# Antibody Fv variants against a DUF4327 domain-containing protein

The target was a DUF4327 domain-containing protein from Cyanobacteriota: MSQQVIQPMVKFQRQVHSLVTSDIIKPTDSIWKIALLYGDEWPYWKQQLLEFDFSMQDPVSELIAVEAWDEE

The starting Fv, numbered sequentially along each chain: VH: QVQLVESGGNVVQPGRSLRLSCTASGFTFSNYFMHWVRQAPDKGLEWVAIIEQDGDFTFYADSVKGRFTISRDNSKDTLYLQMNSLRAEDTAVYYCAKFGYGDDGLLYMDVWGQGTTVTVSS VL: DIQMTQSPSTLSASVGDRVTITCRASQSIYNFLAWYQQKPGKAPKLLIYKASSLESGVPSRFSGSGSGTEFTLTISGLQPDDFATYYCQQIRDGFTFGQGTKVEIK

Modelled complex:
Amino acid sequence: MSQQVIQPMVKFQRQVHSLVTSDIIKPTDSIWKIALLYGDEWPYWKQQLLEFDFSMQDPVSELIAVEAWDEE
Amino acid sequence: QVQLVESGGNVVQPGRSLRLSCTASGFTFSNYFMHWVRQAPDKGLEWVAIIEQDGDFTFYADSVKGRFTISRDNSKDTLYLQMNSLRAEDTAVYYCAKFGYGDDGLLYMDVWGQGTTVTVSS
Amino acid sequence: DIQMTQSPSTLSASVGDRVTITCRASQSIYNFLAWYQQKPGKAPKLLIYKASSLESGVPSRFSGSGSGTEFTLTISGLQPDDFATYYCQQIRDGFTFGQGTKVEIK
């Protein structure tokens, strides 16, 4: 009955995971390569990732491995 | 009017350096990935380099890696290509290009400059 | 490296013809493919992105299709303004262009 609220980072992570399982990007690709797929939304997601202490050179696999998106 | 204008092409000897510029107007330059693409005489297009919106990341074709440096100055709406250790095979028209956004946020080169010519010969 | 092979290298056609240009990738690029038109002495112009999406302002006689490793650009009702060289480009891994297809008006 209550609707589930999906956090933006959970939705973003699921999208990235889908890109990996579809072989569109590799888990070893650097995170900044995702920007090629997010267009004008990328500055927002980049800022969020930086606030969670990601480096844009980190592999996508580290983004996918996050189990809970805690406050920074 | 979205526009890109390249400059700095010249005739130079092998081993010398050259710096290209690309001035952008008509869009918010800092929102977009930028590229250099070149075309040698009677040849096809060859991608050269890409730079991220803030300049945090650059990536190069193997043929220019270690010799060329892409950079940008967002306060001047200008893209640069520093070309060192120039070789005869670097002779080409050099285009700058803007990645644009499609319906799904995918990026393609939607705006190109008219090109600037670099000739490397003795 | 993902290699892009276009065929034919050159084609001749008459105004009004339907022409088809093909592009083959050495490995799957999903739909990460664009088509560009380049006229002599001019910069390339984007026609098609995401394999089949028409760029704004491009005439509807241009269409793209395909996914994976095989892609086509079709020009329905060729016009004099369409004589040019056409390039495909993949952006799945790197940014490789095909070698080009020159379309000559008969």
């Amino acid at each position: 009955m209550s609707q589930q609220v999906i956090q933006p980072m959970v939705k973003f992570q699921r999208q990235v995971h889908s890109l990996v399982t579809s072989d569109i990007i590799k888990p070893t690709d650097s995170i900044w390569k995702i920007a090629l797929l997010y267009g004008d939304e990328w500055p927002y997601w980049k800022q969020q990732l930086l606030e969670f202490d990601f480096s844009m050179q980190d592999p996508v696999s580290e983004l996918i491995a996050v189990e809970a998106w805690d406050e920074e | 009017q979205v526009q890109l204008v390249e400059s700095g092409g010249n005739v130079v000897q092998p081993g010398r350096s050259l710096r290209l510029s690309c001035t952008a107007s008509g869009f918010t330059f800092s929102n977009y990935f930028m590229h250099w693409v070149r075309q040698a005489p009677d040849k096809g297009l060859e991608w050269v380099a890409i730079i991220e919106q803030d300049g945090d990341f650059t990536f190069y074709a193997d043929s220019v890696k270690g010799r060329f440096t892409i950079s940008r100055d967002n306060s001047k709406d200008t893209l640069y290509l520093q070309m060192n250790s120039l070789r005869a095979e670097d002779t080409a028209v050099y285009y700058c290009a803007k990645f644009g956004y499609g319906d799904d946020g995918l990026l393609y080169m939607d705006v190109w400059g008219q090109g600037t010519t670099v000739t490397v010969s003795s | 490296d993902i290699q892009m092979t276009q065929s034919p290298s050159t084609l001749s056609a008459s105004v009004g013809d339907r022409v088809t240009i093909t592009c083959r990738a050495s490995q799957s690029i999903y739909n990460f493919l664009a088509w560009y038109q380049q006229k002599p002495g001019k910069a390339p112009k984007l026609l098609i992105y995401k394999a089949s999406s028409l760029e704004s302002g491009v005439p509807s006689r241009f269409s793209g299709s395909g996914s994976g490793t095989e892609f086509t650009l079709t020009i329905s009702g060729l016009q004099p303004d369409d004589f040019a060289t056409y390039y495909c480009q993949q952006i799945r891994d790197g940014f490789t262009f095909g070698q080009g297809t020159k379309v000559e008006i008969k």

All structures and outcomes here were predicted by a model, and none was measured.

## The light chain and the edge of CDR-H2

The first variant combined Q to V at position H:53 with F to W at position L:32 (H: and L: mark the antibody chains, and target residues have no prefix). It ranked about the same as the start. The larger W kept the packing on I24 and L37 and also reached I25 and L36, while H:53 stayed peripheral. The extra contact brought no net gain.

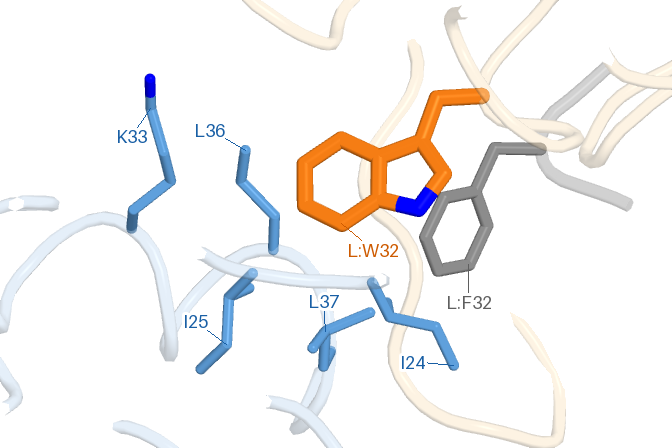
F to W at position L:32 near I24, I25, L36 and L37, with the old side chain gray, the new one orange and target residues blue. Each close-up shows one of several predicted models, with close polar atoms joined by dashes; the text follows the consensus of the predictions, so the two can differ.

R to F at position L:92 with F to L at position L:95 ranked worse. L:R92 had made a backbone hydrogen bond to K33, despite lying near the like charges of K26 and K33, and L:F95 had packed on L36. The variant could not be placed reliably, so its contacts offered no explanation.

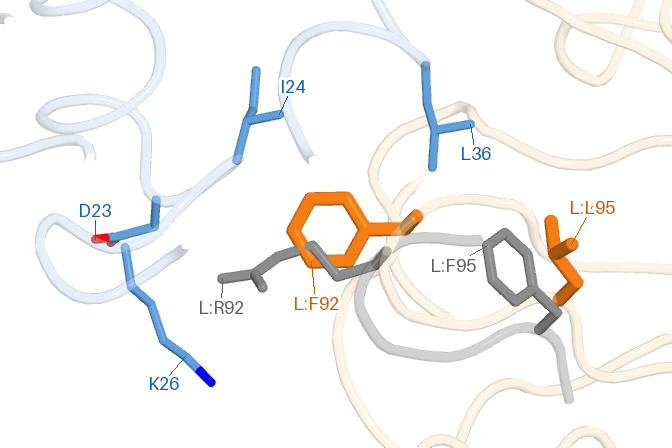
R to F at position L:92 and F to L at position L:95, with D23, I24, K26 and L36.

With R to Y at position L:92 alone, predicted affinity was essentially unchanged. The tyrosine removed the like-charge pairing, kept the K33 bond, packed on I24 and hydrogen-bonded to the backbone of D23 and I24. Those additions did not show in the ranking.

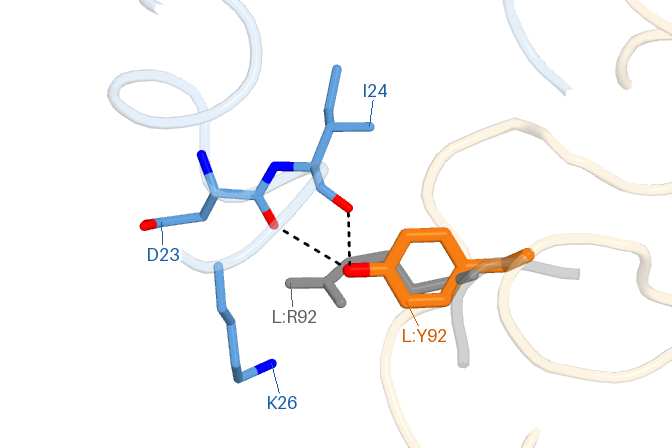
R to Y at position L:92, beside D23, I24 and K26.

F to Y at both positions L:32 and L:95 weakened predicted binding. The phenylalanines had rested against I24, L37 and L36. Hydroxyls may have been awkward on that hydrophobic surface, but there was no dependable pose to check.

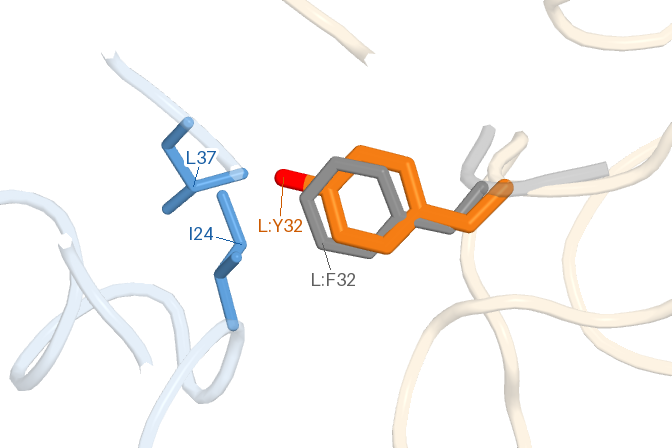
F to Y at position L:32, with I24 and L37.

D to R at position H:56 plus F to W at position H:57 was expected to hurt. H:D56 had formed a salt bridge with K46, and H:F57 had packed on W32. The new pose was uncertain, though arginine facing lysine was a plausible cause.

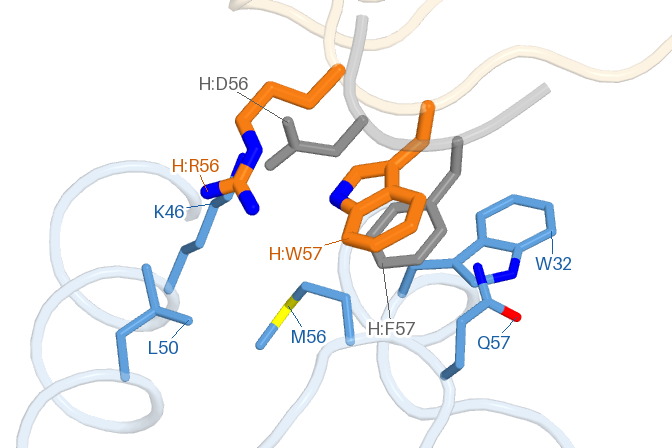
D to R at position H:56 and F to W at position H:57, near W32 and K46.

On its own, F to L at position L:95 left the ranking about level, although the leucine lost steady contact with L36. The earlier drop therefore probably came from L:F92 or from the pairing.

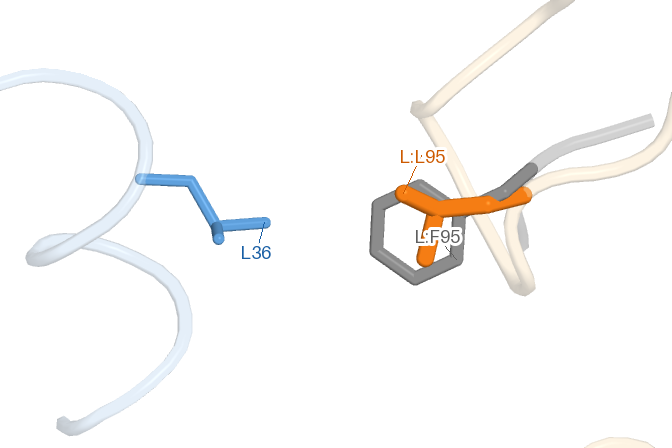
F to L at position L:95, next to L36.

## The heavy-chain loops around D40

Y to A at position H:101 made no real difference to predicted binding. The ring had packed on G39 and D40, whereas alanine made no lasting contact, so that packing seemed dispensable.

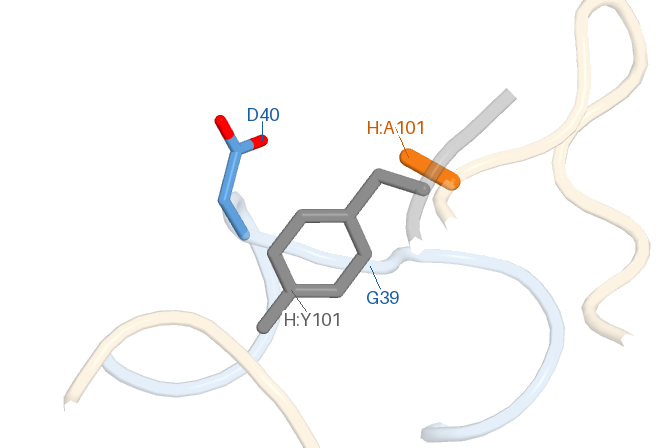
Y to A at position H:101, with G39 and D40.

The next variant carried Y to K at position H:32, Y to H at position H:101, L to Y at position H:107 and Y to H at position L:30. Predicted affinity was higher, and it became the best design so far.

H:K32 formed a salt bridge with D40 where tyrosine had made no steady contact, while H:H101 only grazed D40. H:Y107 extended the packing from L36 to L37, and L:H30 traded packing on I24 for a hydrogen bond to the D23 backbone. L:R92 also no longer sat close to K26 and K33. The new charge pair was an appealing explanation, but no change was isolated.

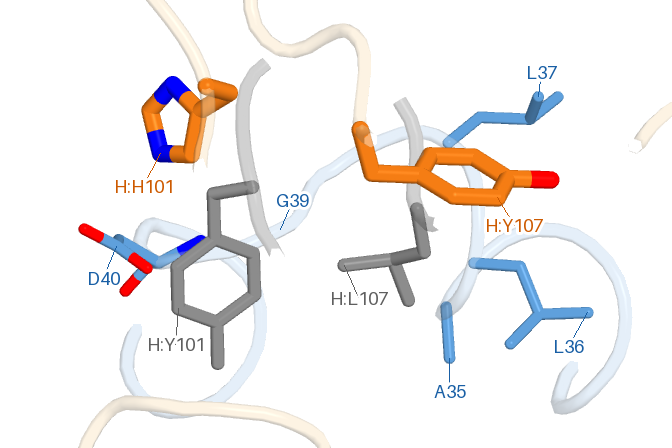
L to Y at position H:107 and Y to H at position H:101, with L36, L37, G39 and D40.

Predicted affinity was lower with K to R at position H:32, Q to Y at position H:53, G to P at position H:105 and Y to L at position H:107. Arginine kept the charge but lost the D40 salt bridge. H:Y53 packed on W42, P43 and K46 but gave up a hydrogen bond to the G39 backbone, and H:P105 and H:L107 merely brushed L36. Any of the losses could have contributed.

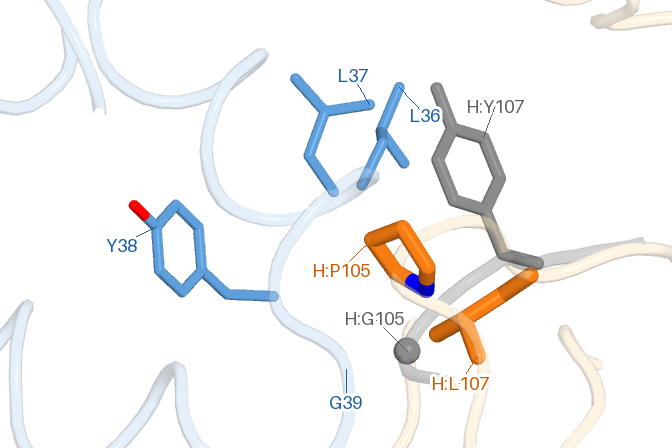
Y to L at position H:107 and G to P at position H:105 near L36, L37, Y38 and G39, with the old binder overlaid on the new pose.

K to D at position H:32 together with E to R at position H:52 ranked far worse. H:K32 had paired with D40, and H:E52 had paired with K46 and hydrogen-bonded to W42. No reliable pose emerged, but both reversals would have put like charges face to face.

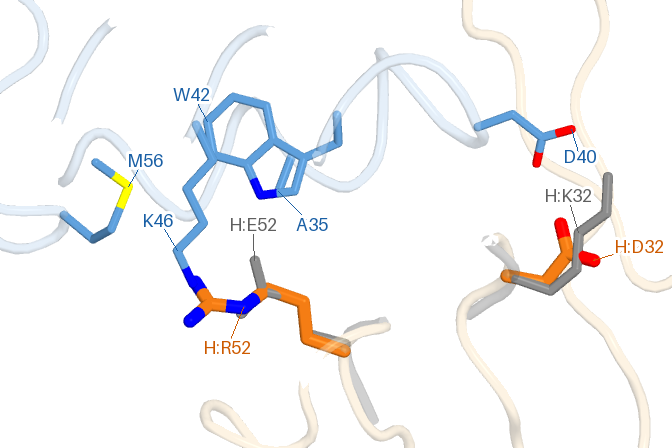
E to R at position H:52 and K to D at position H:32 near D40, W42 and K46, with the variant overlaid on the earlier design's pose.

## CDR-L3 and the heavy-chain contacts

R to Y at position L:92, now in the updated background, was expected to help and was carried forward. Both residues packed on I24 and bonded to its backbone, but tyrosine exchanged the D23 hydrogen bond for a backbone bond to K33. That modest difference did not clearly explain why a previously neutral change now paid off.

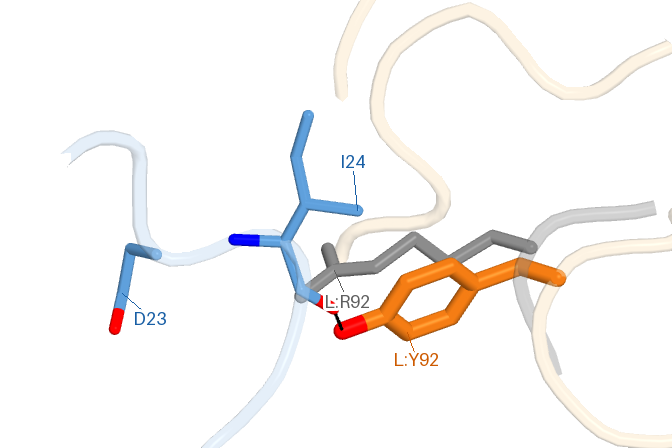
R to Y at position L:92, with D23 and I24.

Y to V at position H:107 with Y to M at position L:92 ranked about level with the best design so far. Valine lost the contacts with L37, Y38 and G39, methionine only skimmed D23, I24 and K33, and the salt bridge from L:D93 to K33 disappeared. The contacts did not explain why this cost so little.

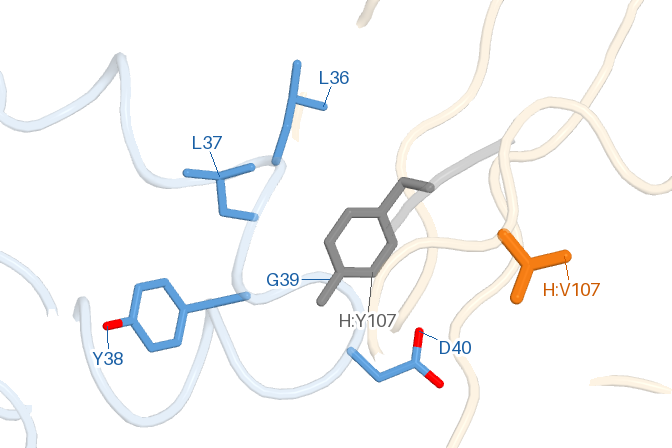
Y to V at position H:107, beside L36, L37, Y38 and G39.

Predicted binding held steady after N to S at position H:31. Both small polar residues made only glancing contact near D40, so little was at stake.

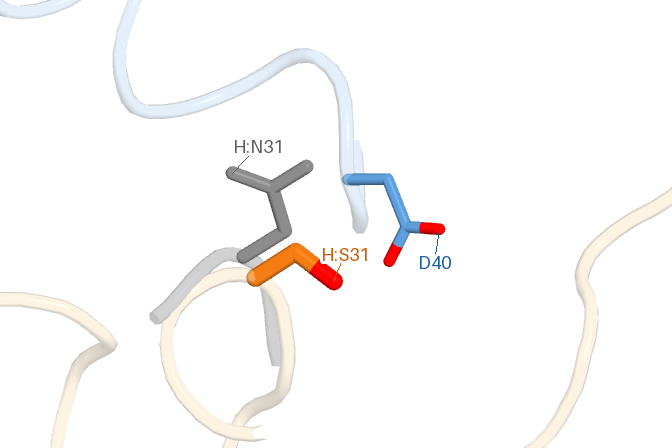
N to S at position H:31, near D40.

Another variant joined N to R at position H:31, F to Q at position H:33, E to Q at position H:52 and F to S at position H:57. Predicted binding was far weaker, and the pose was unreliable. The changes removed the ring lying on A35, L36, G39 and W42, a charge partner for K46, and the ring against W32. Their separate costs were unknown.

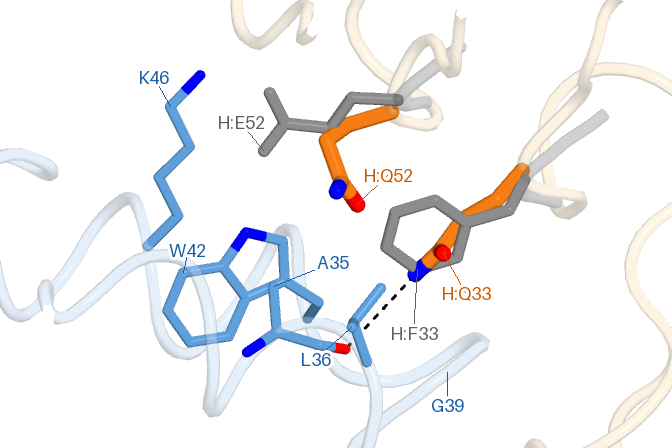
E to Q at position H:52 and F to Q at position H:33, with A35, L36, W42 and K46.

D to N at position H:56, F to Y at position H:57, Y to R at position L:92 and F to L at position L:95 together ranked much worse. Neutral H:N56 lost the K46 salt bridge, while H:Y57 still packed on W32. L:R92 undid an earlier gain, and L:L95 again lost L36. The missing salt bridge and the reversion were reasonable suspects.

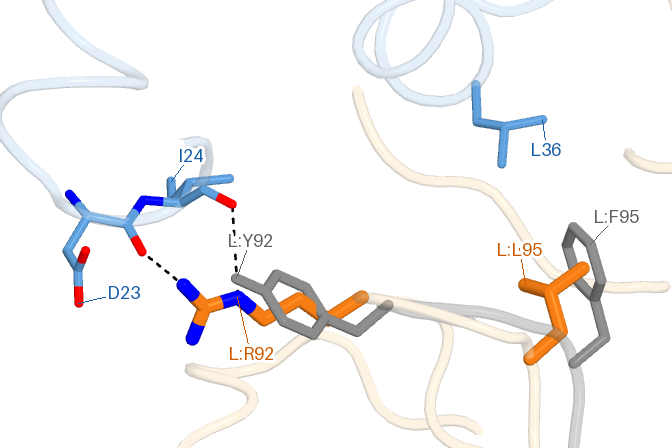
Y to R at position L:92 and F to L at position L:95, with D23, I24 and L36.

## CDR-H3 and CDR-H1 against the helices

G to L at position H:105 with L to H at position H:106 strengthened predicted binding and became the best design so far. Where glycine had made no steady contact, leucine packed on Q15, L19, L37 and Y38. Neither residue at H:106 held a contact in this comparison. Covering that largely hydrophobic patch was the likelier cause, though the changes were not tested apart.

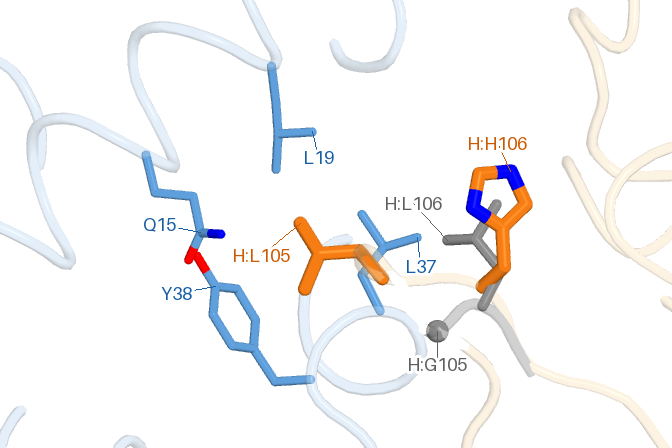
G to L at position H:105 and L to H at position H:106 near Q15, L19, L37 and Y38, with the old binder overlaid on the new pose.

F to H at position H:33 lowered predicted affinity sharply. Histidine still packed on L36 and W42, but replaced packing on A35 with a hydrogen bond to its backbone, and H:Q53 lost its bond to G39. The smaller, more polar ring was probably a poor match for this hydrophobic spot.

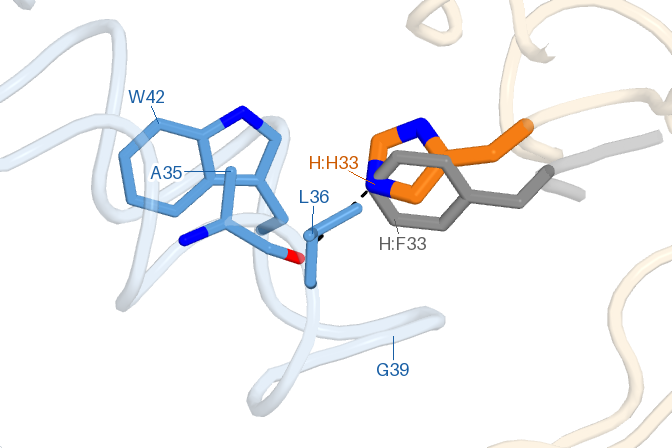
F to H at position H:33, with A35, L36, G39 and W42.

## What this target wants from a binder

The best design overall carried H:K32, H:H101, H:L105, H:H106, H:Y107, L:H30 and L:Y92. It ranked far better than the start, with moderate confidence in its modelled interface.

Its sequence was: VH: QVQLVESGGNVVQPGRSLRLSCTASGFTFSNKFMHWVRQAPDKGLEWVAIIEQDGDFTFYADSVKGRFTISRDNSKDTLYLQMNSLRAEDTAVYYCAKFGHGDDLHYYMDVWGQGTTVTVSS VL: DIQMTQSPSTLSASVGDRVTITCRASQSIHNFLAWYQQKPGKAPKLLIYKASSLESGVPSRFSGSGSGTEFTLTISGLQPDDFATYYCQQIYDGFTFGQGTKVEIK

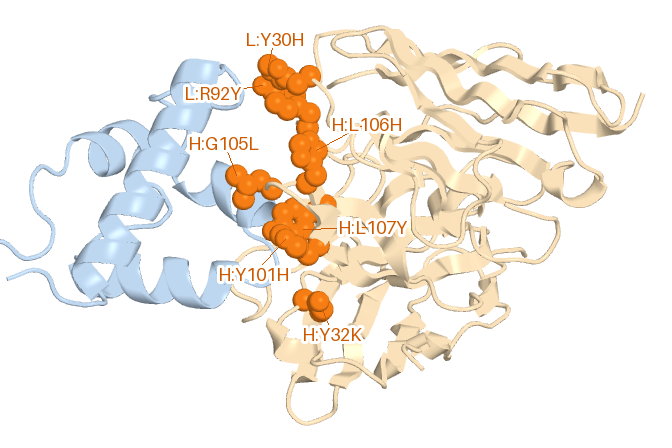
The final complex, with the target pale blue, the binder pale orange and side chains that differ from the start as orange spheres.

The predictions favored hydrophobic cover over the target's helices. The clearest case was phenylalanine at H:33, against A35, L36 and W42. H:F57 covered W32, H:F99 covered L36, L:F32 covered I24 and L37, and H:L105 reached L19, L37 and Y38. Tyrosine at L:92, beside I24, helped in one background but not in another.

They also favored complementary charges, with acidic H:E52, H:D54 and H:D56 around K46 and lysine at H:32 facing D40. That evidence came from combined changes, and H:D54 was never varied. H:31, H:101 and L:95 tolerated smaller side chains.

The changes to avoid, according to the predictions, were a polar residue at H:33, neutralizing or reversing the acids around K46, and, less certainly, adding hydroxyls at L:32 and L:95 together.